Residue changes in a minibinder against a DUF1398 domain-containing protein

The target is a DUF1398 domain-containing protein from Streptomycetaceae; the sequence used may be one domain of it.

Target sequence: MDAIGQLRAALERGAAVRPQVGGFPYLAESLRQAGVTRCRMAVPANAFLYLTEHGDIVVQGEPLVTGFATAPPFDRAALVEALRADQAGRTTFPEFVRGCWDAGIAWYDVDTTARTCTYYGTAGDSYTEDYPAVTLP

Starting binder, 90 residues: MSEKEKKKKKLERNSRIGLRYYRGLMNRLIYALKNGGEISVIYGNKEITPKEFAKKIKKEAEEILKYLPPDEKAEIKEYKEKIKELDSLL

Structure prediction before any mutation:
Amino acid sequence: MDAIGQLRAALERGAAVRPQVGGFPYLAESLRQAGVTRCRMAVPANAFLYLTEHGDIVVQGEPLVTGFATAPPFDRAALVEALRADQAGRTTFPEFVRGCWDAGIAWYDVDTTARTCTYYGTAGDSYTEDYPAVTLP
Amino acid sequence: MSEKEKKKKKLERNSRIGLRYYRGLMNRLIYALKNGGEISVIYGNKEITPKEFAKKIKKEAEEILKYLPPDEKAEIKEYKEKIKELDSLL
């Protein structure tokens, strides 16, 4: 199975097993078991870079922001609010990505080994949260 | 701060965001194309080749370059060099 096929299978597994509340750790563990060591999301570009044992995978969506759009200033409180809403199952992924951008996030990294998510602003600011280990069914 | 200065500062921030993404992506594509490195691309809902993607990324990088402030000479030079290097592999 090629790298894209393995990524798709991992995303499908993660979606199938995740609870609506606190589901992200299940998606992240599904990716880790499929060989994804790090996932980077370029927020305004709406692009994922998956660093995997089977090669790198770029998933390029339609950009959220093009042209001359101003990056909002880094706003930790707004970011945490968006994170908690998504962790509670109250946002779709596009709504979460918009929330990140509105909080001044240029991109974020998921380290599947350390189980951390780090969110970066445009001026050197960042915010890191751990997520718990989980057992996939 | 004048309205012109506010617009310039806004443009500079947007260019820096785009610069980081496209520069990093160009570096990865250059490495893969030179060395046979494994990179796979999903563009929208379709798998495309790294060469096809690199052509799209070069075009976007050229557009971003138009908005770089002229006093960012080191960034402009590096960006032009990466575009040229990528183009030589296409």

The structures here are computed models, and the effects on binding are estimates drawn from them; no experiment has tested either.

1. The first design carries E38M/Y67F, and the starting binder serves as the reference. E38 lies in the loop before the binder's first strand, where its backbone hydrogen-bonds with the backbone of target D56. Y67, near the end of helix 2, rests against target F68. Carrying E38M/Y67F, the binder is predicted to attach to the target with about equal firmness, so the reference stays. M38 keeps the backbone pairing and F67 still covers F68. Presumably little changes because the backbone does the work at 38, and an aromatic ring remains at 67.

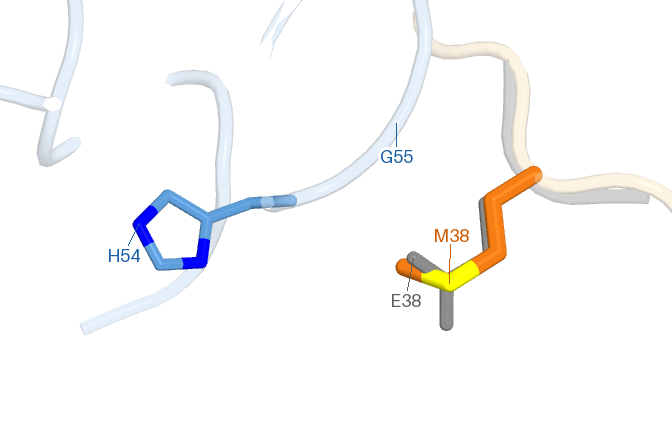
Close-up of E38M near target residues H54 and G55, with the old side chain in gray, the new one in orange and the target in blue. Dashes in these pictures mark polar contacts in a single prediction; a bond that most other predictions lack is treated as absent in the text.

2. The next design combines R13D, E38P and Y67H. In the reference, R13 on helix 1 hydrogen-bonds to target T122, E38 pairs through its backbone with D56, and Y67 covers F68. The R13D/E38P/Y67H variant is predicted to engage the target less strongly than the reference does, a plain step down, and it is set aside. D13 has no lasting contact with the target. P38 keeps the backbone bond and adds a contact with target G55, H67 stays on F68, and the neighboring I39 loses its contact with V58. The lost hydrogen bond at 13 may contribute, but three mutations arrive together and the model cannot divide the blame.

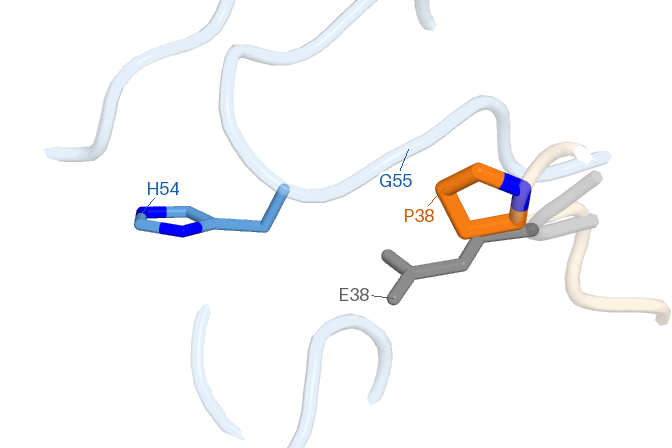
Close-up of E38P near target residues H54 and G55.

3. This design pairs R28D with I42L. R28, on helix 1, forms a salt bridge with target D56 and lies along L49, though target R40, also positive, is close by. I42, in the first strand, sits against target I4 and V59 while its backbone pairs with V58 and Q60. The outcome of R28D/I42L for engagement of the target is a predicted loss, plain in size, and the reference stands. L42 reproduces every contact of I42, whereas D28 retains only L49. The likelier culprit is therefore D28, which sets a negative charge near the negative D56, although neither mutation is tested alone.

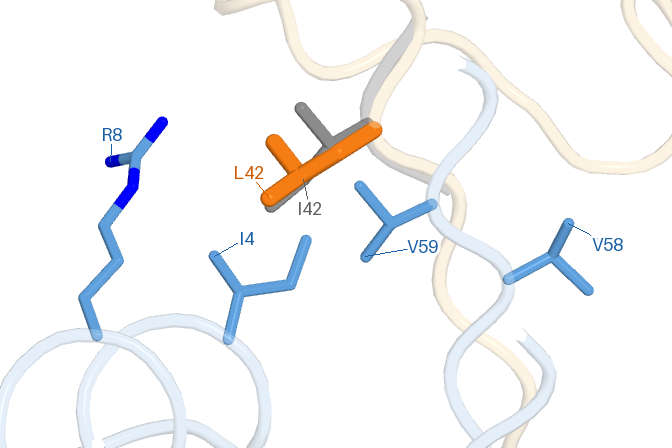
Close-up of I42L near target residues I4, R8, V58 and V59.

4. Here N14D is joined by I42Y. The side chain of N14, on helix 1, hydrogen-bonds to the backbone of target A69 and A71 and also touches F68; I42 is the strand residue against I4 and V59. Binder with N14D/I42Y: predicted to be a far weaker hit than the reference, which is kept. The model does not settle on a reliable bound arrangement, so there are no new contacts to read. One plausible reason is that tyrosine is bulkier and more polar than the isoleucine it replaces between nonpolar neighbors, but N14D changes at the same time and may matter as much.

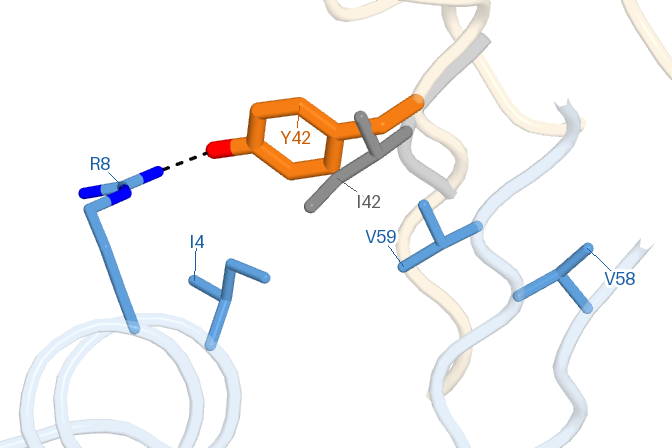
Close-up of I42Y near target residues I4, R8, V58 and V59.

5. Three mutations come together: R20H, Y21N and F53L. R20 has no lasting contact. Y21, on helix 1, lies over target A42, A45 and A47 and hydrogen-bonds to Q60. F53, on helix 2, covers V58 and Q60. Carrying R20H/Y21N/F53L, the binder is predicted to attach to the target far less firmly, and the reference is unchanged. N21 now meets only target P44, L53 just grazes V58, H20 brushes W107, and binder I17 lets go of T122. Two aromatic rings have been replaced by smaller groups, which probably leaves less surface buried; which one matters more is not resolved.

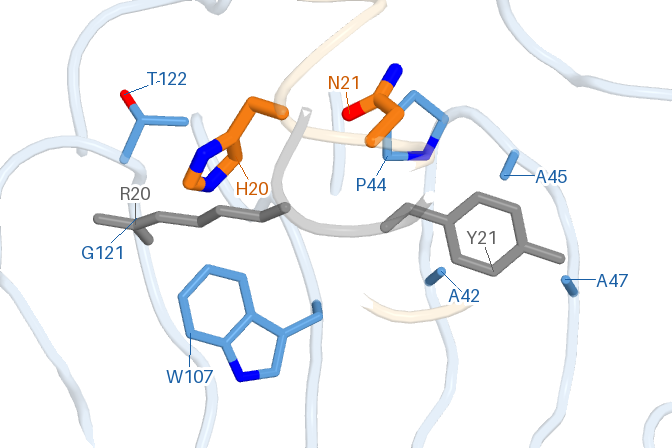
Close-up of Y21N and R20H near target residues A42, P44, A45, A47, W107, G121 and T122.

6. This design holds K10S, I17W and F53D. K10, early in helix 1, touches target T70. I17, further along that helix, fits among target P44, A71, W101 and T122. F53 is the ring over V58 and Q60. The K10S/I17W/F53D variant is predicted to engage the target far less strongly than the reference does, and it is dropped. Again the model offers no trustworthy placement, so contacts cannot explain the result. F53D is a reasonable suspect, since it puts a charge where a nonpolar ring faced a valine, but I17W also adds considerable bulk.

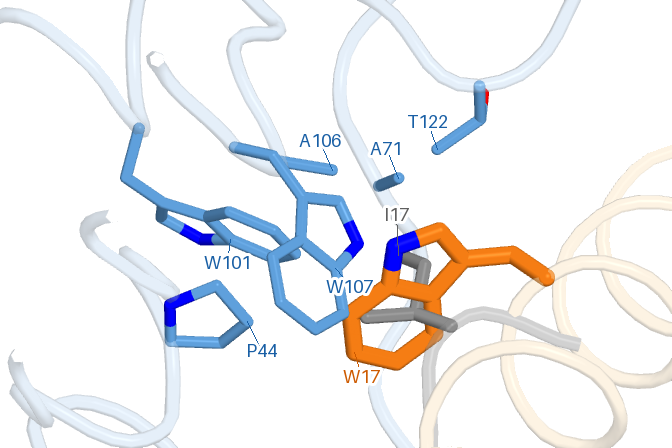
Close-up of I17W near target residues P44, A71, W101, A106, W107 and T122.

7. Next come K10N, E38Q and E47I. K10 touches T70, and E38 pairs through its backbone with D56. E47, in the loop after the first strand, lies against target I4 with the like-charged D2 nearby. The outcome of K10N/E38Q/E47I for engagement of the target is predicted to be essentially no change, so the reference remains. N10 adds a hydrogen bond to T70, Q38 keeps its backbone bond and I47 stays on I4, while F53 loses its contact with Q60. These positions seem tolerant, perhaps because their main contacts survive the swaps.

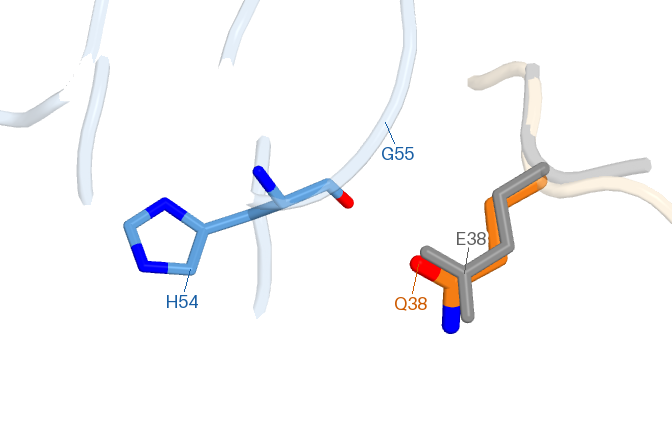
Close-up of E38Q near target residues H54 and G55.

8. The mutations are N14T, I17Y and L25M, all on helix 1. N14 bonds to the backbone of A69 and A71, I17 fits among P44, A71, W101 and T122, and L25 only skims target V58. Binder with N14T/I17Y/L25M: predicted to be a stronger hit than the reference, by a plain margin. It becomes the new reference, and all three mutations carry forward. On paper, T14 gives up its hydrogen bonds for a contact with T70, and Y17 merely grazes A106. M25, however, now sits firmly on V58, as its longer nonpolar chain might allow, and binder L68 reaches F68. The contact list does not really account for the gain, and no single mutation can claim it.

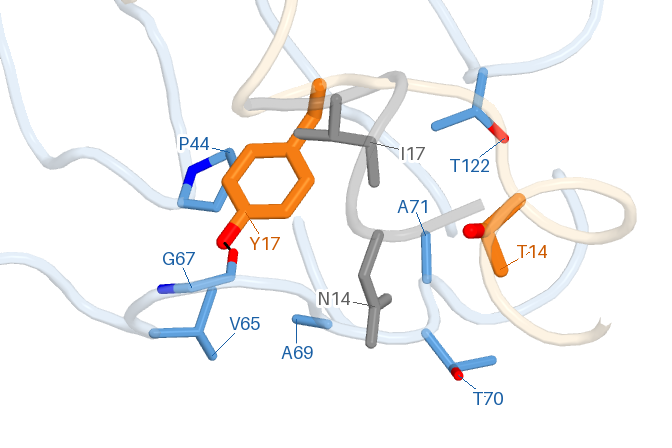
Close-up of I17Y and N14T near target residues P44, V65, G67, A69, T70, A71 and T122.

9. On the new reference, the design tries V41I, I42M and Y67M. V41, in the first strand, lightly touches I4 and V58; I42 sits on I4 and V59; Y67 covers F68. Carrying V41I/I42M/Y67M, the binder is predicted to attach to the target with about equal firmness, and the reference holds. I41 meets V58 more fully, M42 adds target R8 to its contacts, and M67 adds G67. Against that, K10 and L11 lose their contacts with T70 and F68, and R28 loses its salt bridge with D56. The gains and losses may roughly cancel.

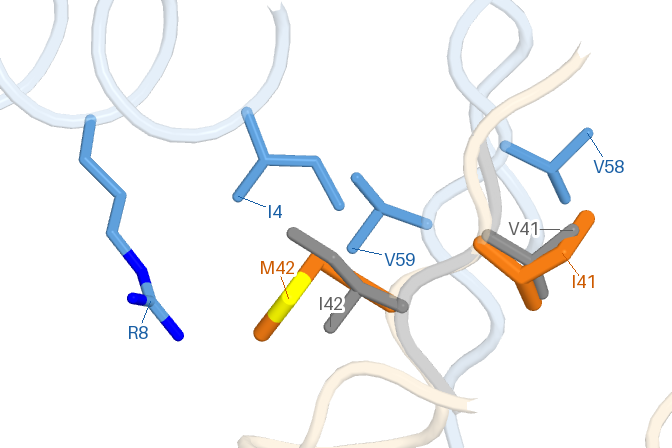
Close-up of I42M and V41I near target residues I4, R8, V58 and V59.

10. This design has S40G and Y67H. S40, in the first strand, touches target I4 with its side chain and pairs through its backbone with D56 and V58; Y67 covers F68. The S40G/Y67H variant is predicted to engage the target plainly more strongly than the reference does. It becomes the reference, with both mutations carried forward. G40 keeps both backbone partners without the I4 contact, and H67 only skims G67 and F68. Elsewhere, Y22 gains A45, V41 gains V58 and I42 gains R8, while K10, L11 and T14 lose contacts. Glycine, having no side chain, may let the strand settle better, but the two mutations are not separated.

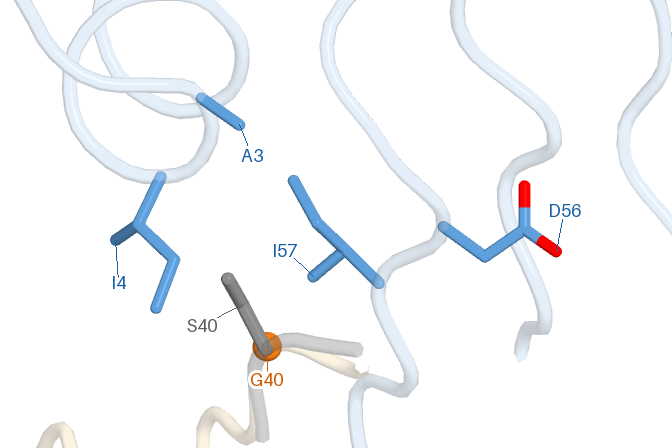
Close-up of S40G near target residues A3, I4, D56 and I57.

11. The design carries R13N, Y43F and E60R. In the current reference R13 only brushes T122, Y43 in the first strand lies against Q60, and E60 on helix 2 skims T66. The outcome of R13N/Y43F/E60R for engagement of the target is predicted to be about no change, so the reference stays. N13 grazes A71, F43 keeps Q60, and R60 lightly touches P63, T66 and G67. The ring at 43 apparently matters more than its hydroxyl, since the contact with Q60 persists without it.

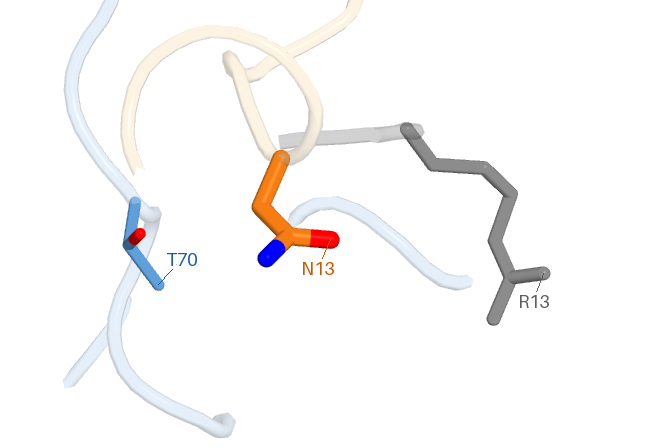
Close-up of R13N near target residue T70, with the old binder laid onto the new pose.

12. R13N returns, this time with I39L. R13 again just brushes T122, while I39, in the loop leading into the first strand, rests on V58. Binder with R13N/I39L: predicted to be a hit comparable to the reference, which is retained. The whole binder shifts in the model. N13 now meets G67, L39 touches both D56 and V58, and Y17 gains A106. Leucine is as nonpolar as isoleucine, which probably explains why V58 stays covered.

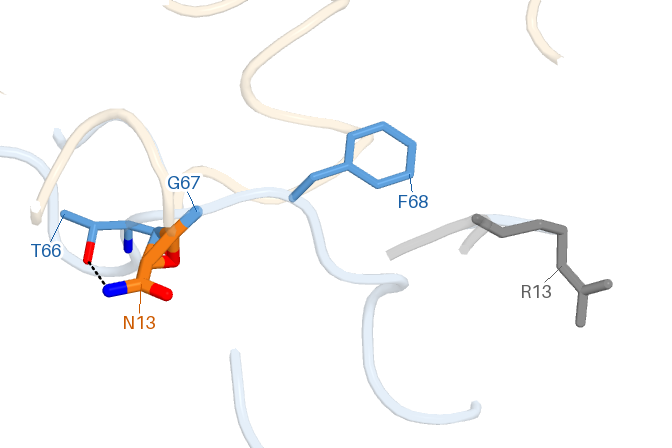
Close-up of R13N near target residues T66, G67 and F68, with the old binder laid onto the new pose.

13. The mutations are S15D and Y17F, both on helix 1. S15 has no lasting contact, and Y17 only grazes T122. Carrying S15D/Y17F, the binder is predicted to attach to the target with about equal firmness, and the reference does not move. F17 settles on P44 and A106, D15 skims F68 and A69, and Y22 loses A45. Losing the hydroxyl at 17 may favor these nonpolar contacts, yet they bring no clear overall benefit.

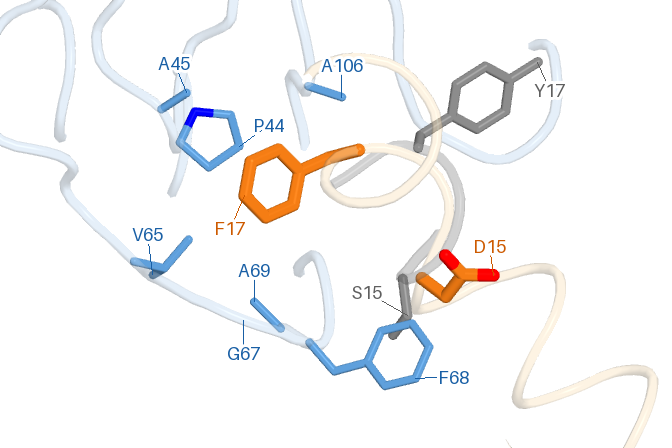
Close-up of Y17F and S15D near target residues P44, A45, V65, G67, F68, A69 and A106.

14. Here Y17I is combined with Y21F. Y17 grazes T122; Y21 covers the three alanines A42, A45 and A47 and hydrogen-bonds to Q60. The Y17I/Y21F variant is predicted to engage the target less strongly than the reference does, a plain loss, and it goes no further. I17 actually gains P44, A106 and T122. F21 keeps the alanines but, lacking a hydroxyl, loses the bond to Q60, and both Y22 and V41 lose contacts. The missing hydrogen bond is a likely contributor, though not an isolated one.

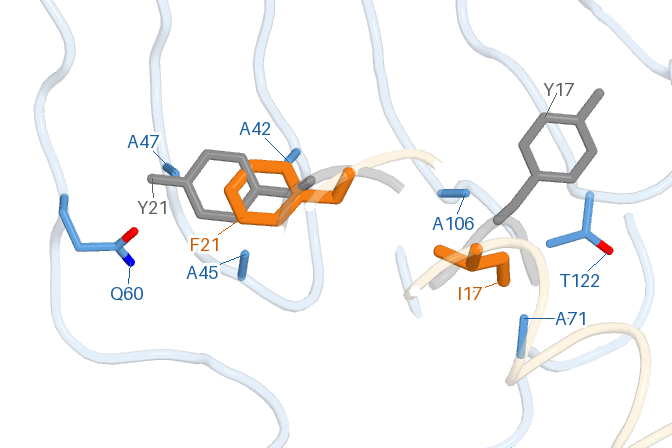
Close-up of Y21F and Y17I near target residues A42, A45, A47, Q60, A71, A106 and T122.

15. Two neighbors in the first strand change: V41S and I42W. V41 rests on V58, and I42 contacts I4, R8 and V59 while its backbone pairs with V58 and Q60. The outcome of V41S/I42W for engagement of the target is a large predicted loss, and the reference stays. No dependable bound model emerges, so the contacts give no direct explanation. Tryptophan may simply be too large for the place isoleucine fills, while serine gives up nonpolar surface next door.

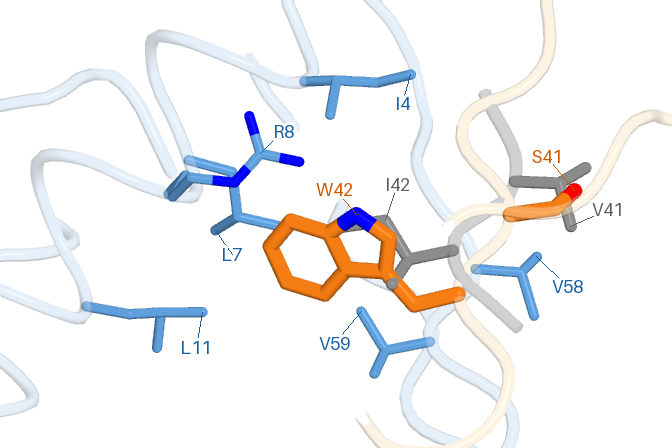
Close-up of I42W and V41S near target residues I4, L7, R8, L11, V58 and V59.

16. This design contains L19R, Y22H and Y43H. L19, on helix 1, lies on F68; Y22, on the same helix, touches A45; Y43 lies against Q60. Binder with L19R/Y22H/Y43H: predicted to be a plainly weaker hit than the reference, which is kept. R19 still reaches F68 and H43 still reaches Q60, but H22 loses A45. T14 gains A69 and T70, while I42 loses R8 and I64 loses G67. A charged arginine is probably a poorer partner for F68 than leucine, but the share of each mutation is unknown.

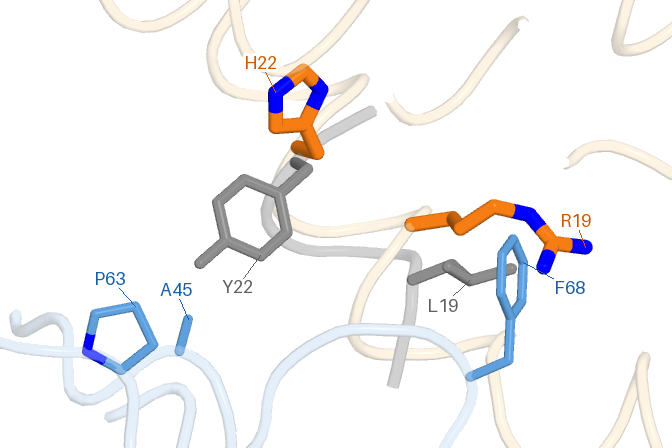
Close-up of L19R and Y22H near target residues A45, P63 and F68.

17. The design has L19N, Y21H and E47D. L19 covers F68, Y21 spans the alanines and bonds to Q60, and E47 lies on I4 near the like-charged D2. Carrying L19N/Y21H/E47D, the binder is predicted to attach to the target with about equal firmness, so the reference is not replaced. N19 trades F68 for a hydrogen bond to the backbone of G67. H21 keeps all of tyrosine's contacts, and D47 stays on I4 while forming a salt bridge with target R8. Histidine, also an aromatic ring able to hydrogen-bond, plausibly stands in for tyrosine here.

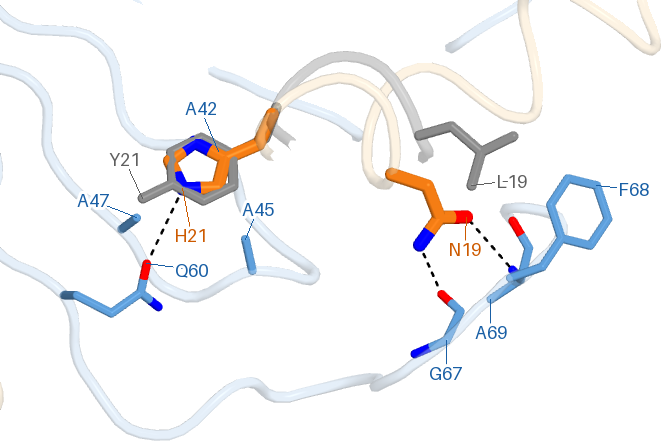
Close-up of Y21H and L19N near target residues A42, A45, A47, Q60, G67, F68 and A69.

The best design overall is the one from paragraph 10, which carries N14T/I17Y/L25M/S40G/Y67H relative to the start and is predicted to bind far more strongly than the starting binder.

Final binder: MSEKEKKKKKLERTSRYGLRYYRGMMNRLIYALKNGGEIGVIYGNKEITPKEFAKKIKKEAEEILKHLPPDEKAEIKEYKEKIKELDSLL

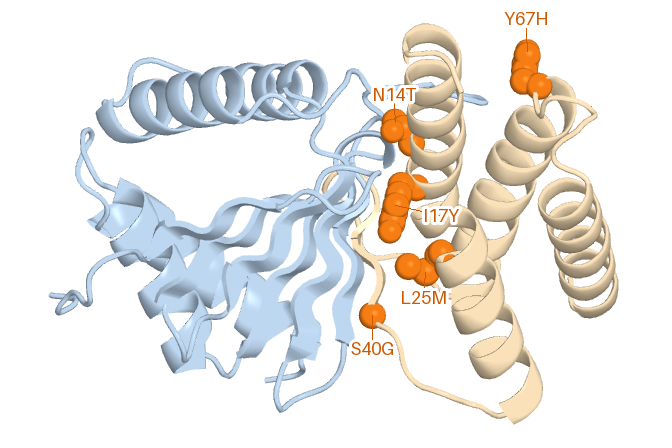
The whole final complex, with the target in pale blue, the binder in pale orange, and the side chains that differ from the start as orange spheres.

What does this target want from a binder? The predictions favor a strand, roughly binder residues 38 to 44, whose backbone pairs with target D56, V58 and Q60. Within it, position 42 needs a mid-sized nonpolar side chain facing I4 and V59: methionine is tolerated and leucine keeps the contacts, while tyrosine and tryptophan each appear in a design that fails badly. Glycine at 40 belongs to an improved pair.

On helix 1, position 21 favors an aromatic ring that can also hydrogen-bond to Q60, as tyrosine and histidine do. Position 28 favors a positive charge facing D56, and a negative one is best avoided. Methionine at 25 suits V58. Position 19 accepts leucine or asparagine, while arginine appears only in a weaker design. On helix 2, F53 is best left as a nonpolar ring over V58 and Q60, since both designs that replace it fall far behind. Positions 10, 13, 38, 47 and 67 are more forgiving, though aspartate at 13 and proline at 38 share one weaker design. Because the mutations nearly always come in groups, each of these preferences is a lead to test singly, not a settled rule.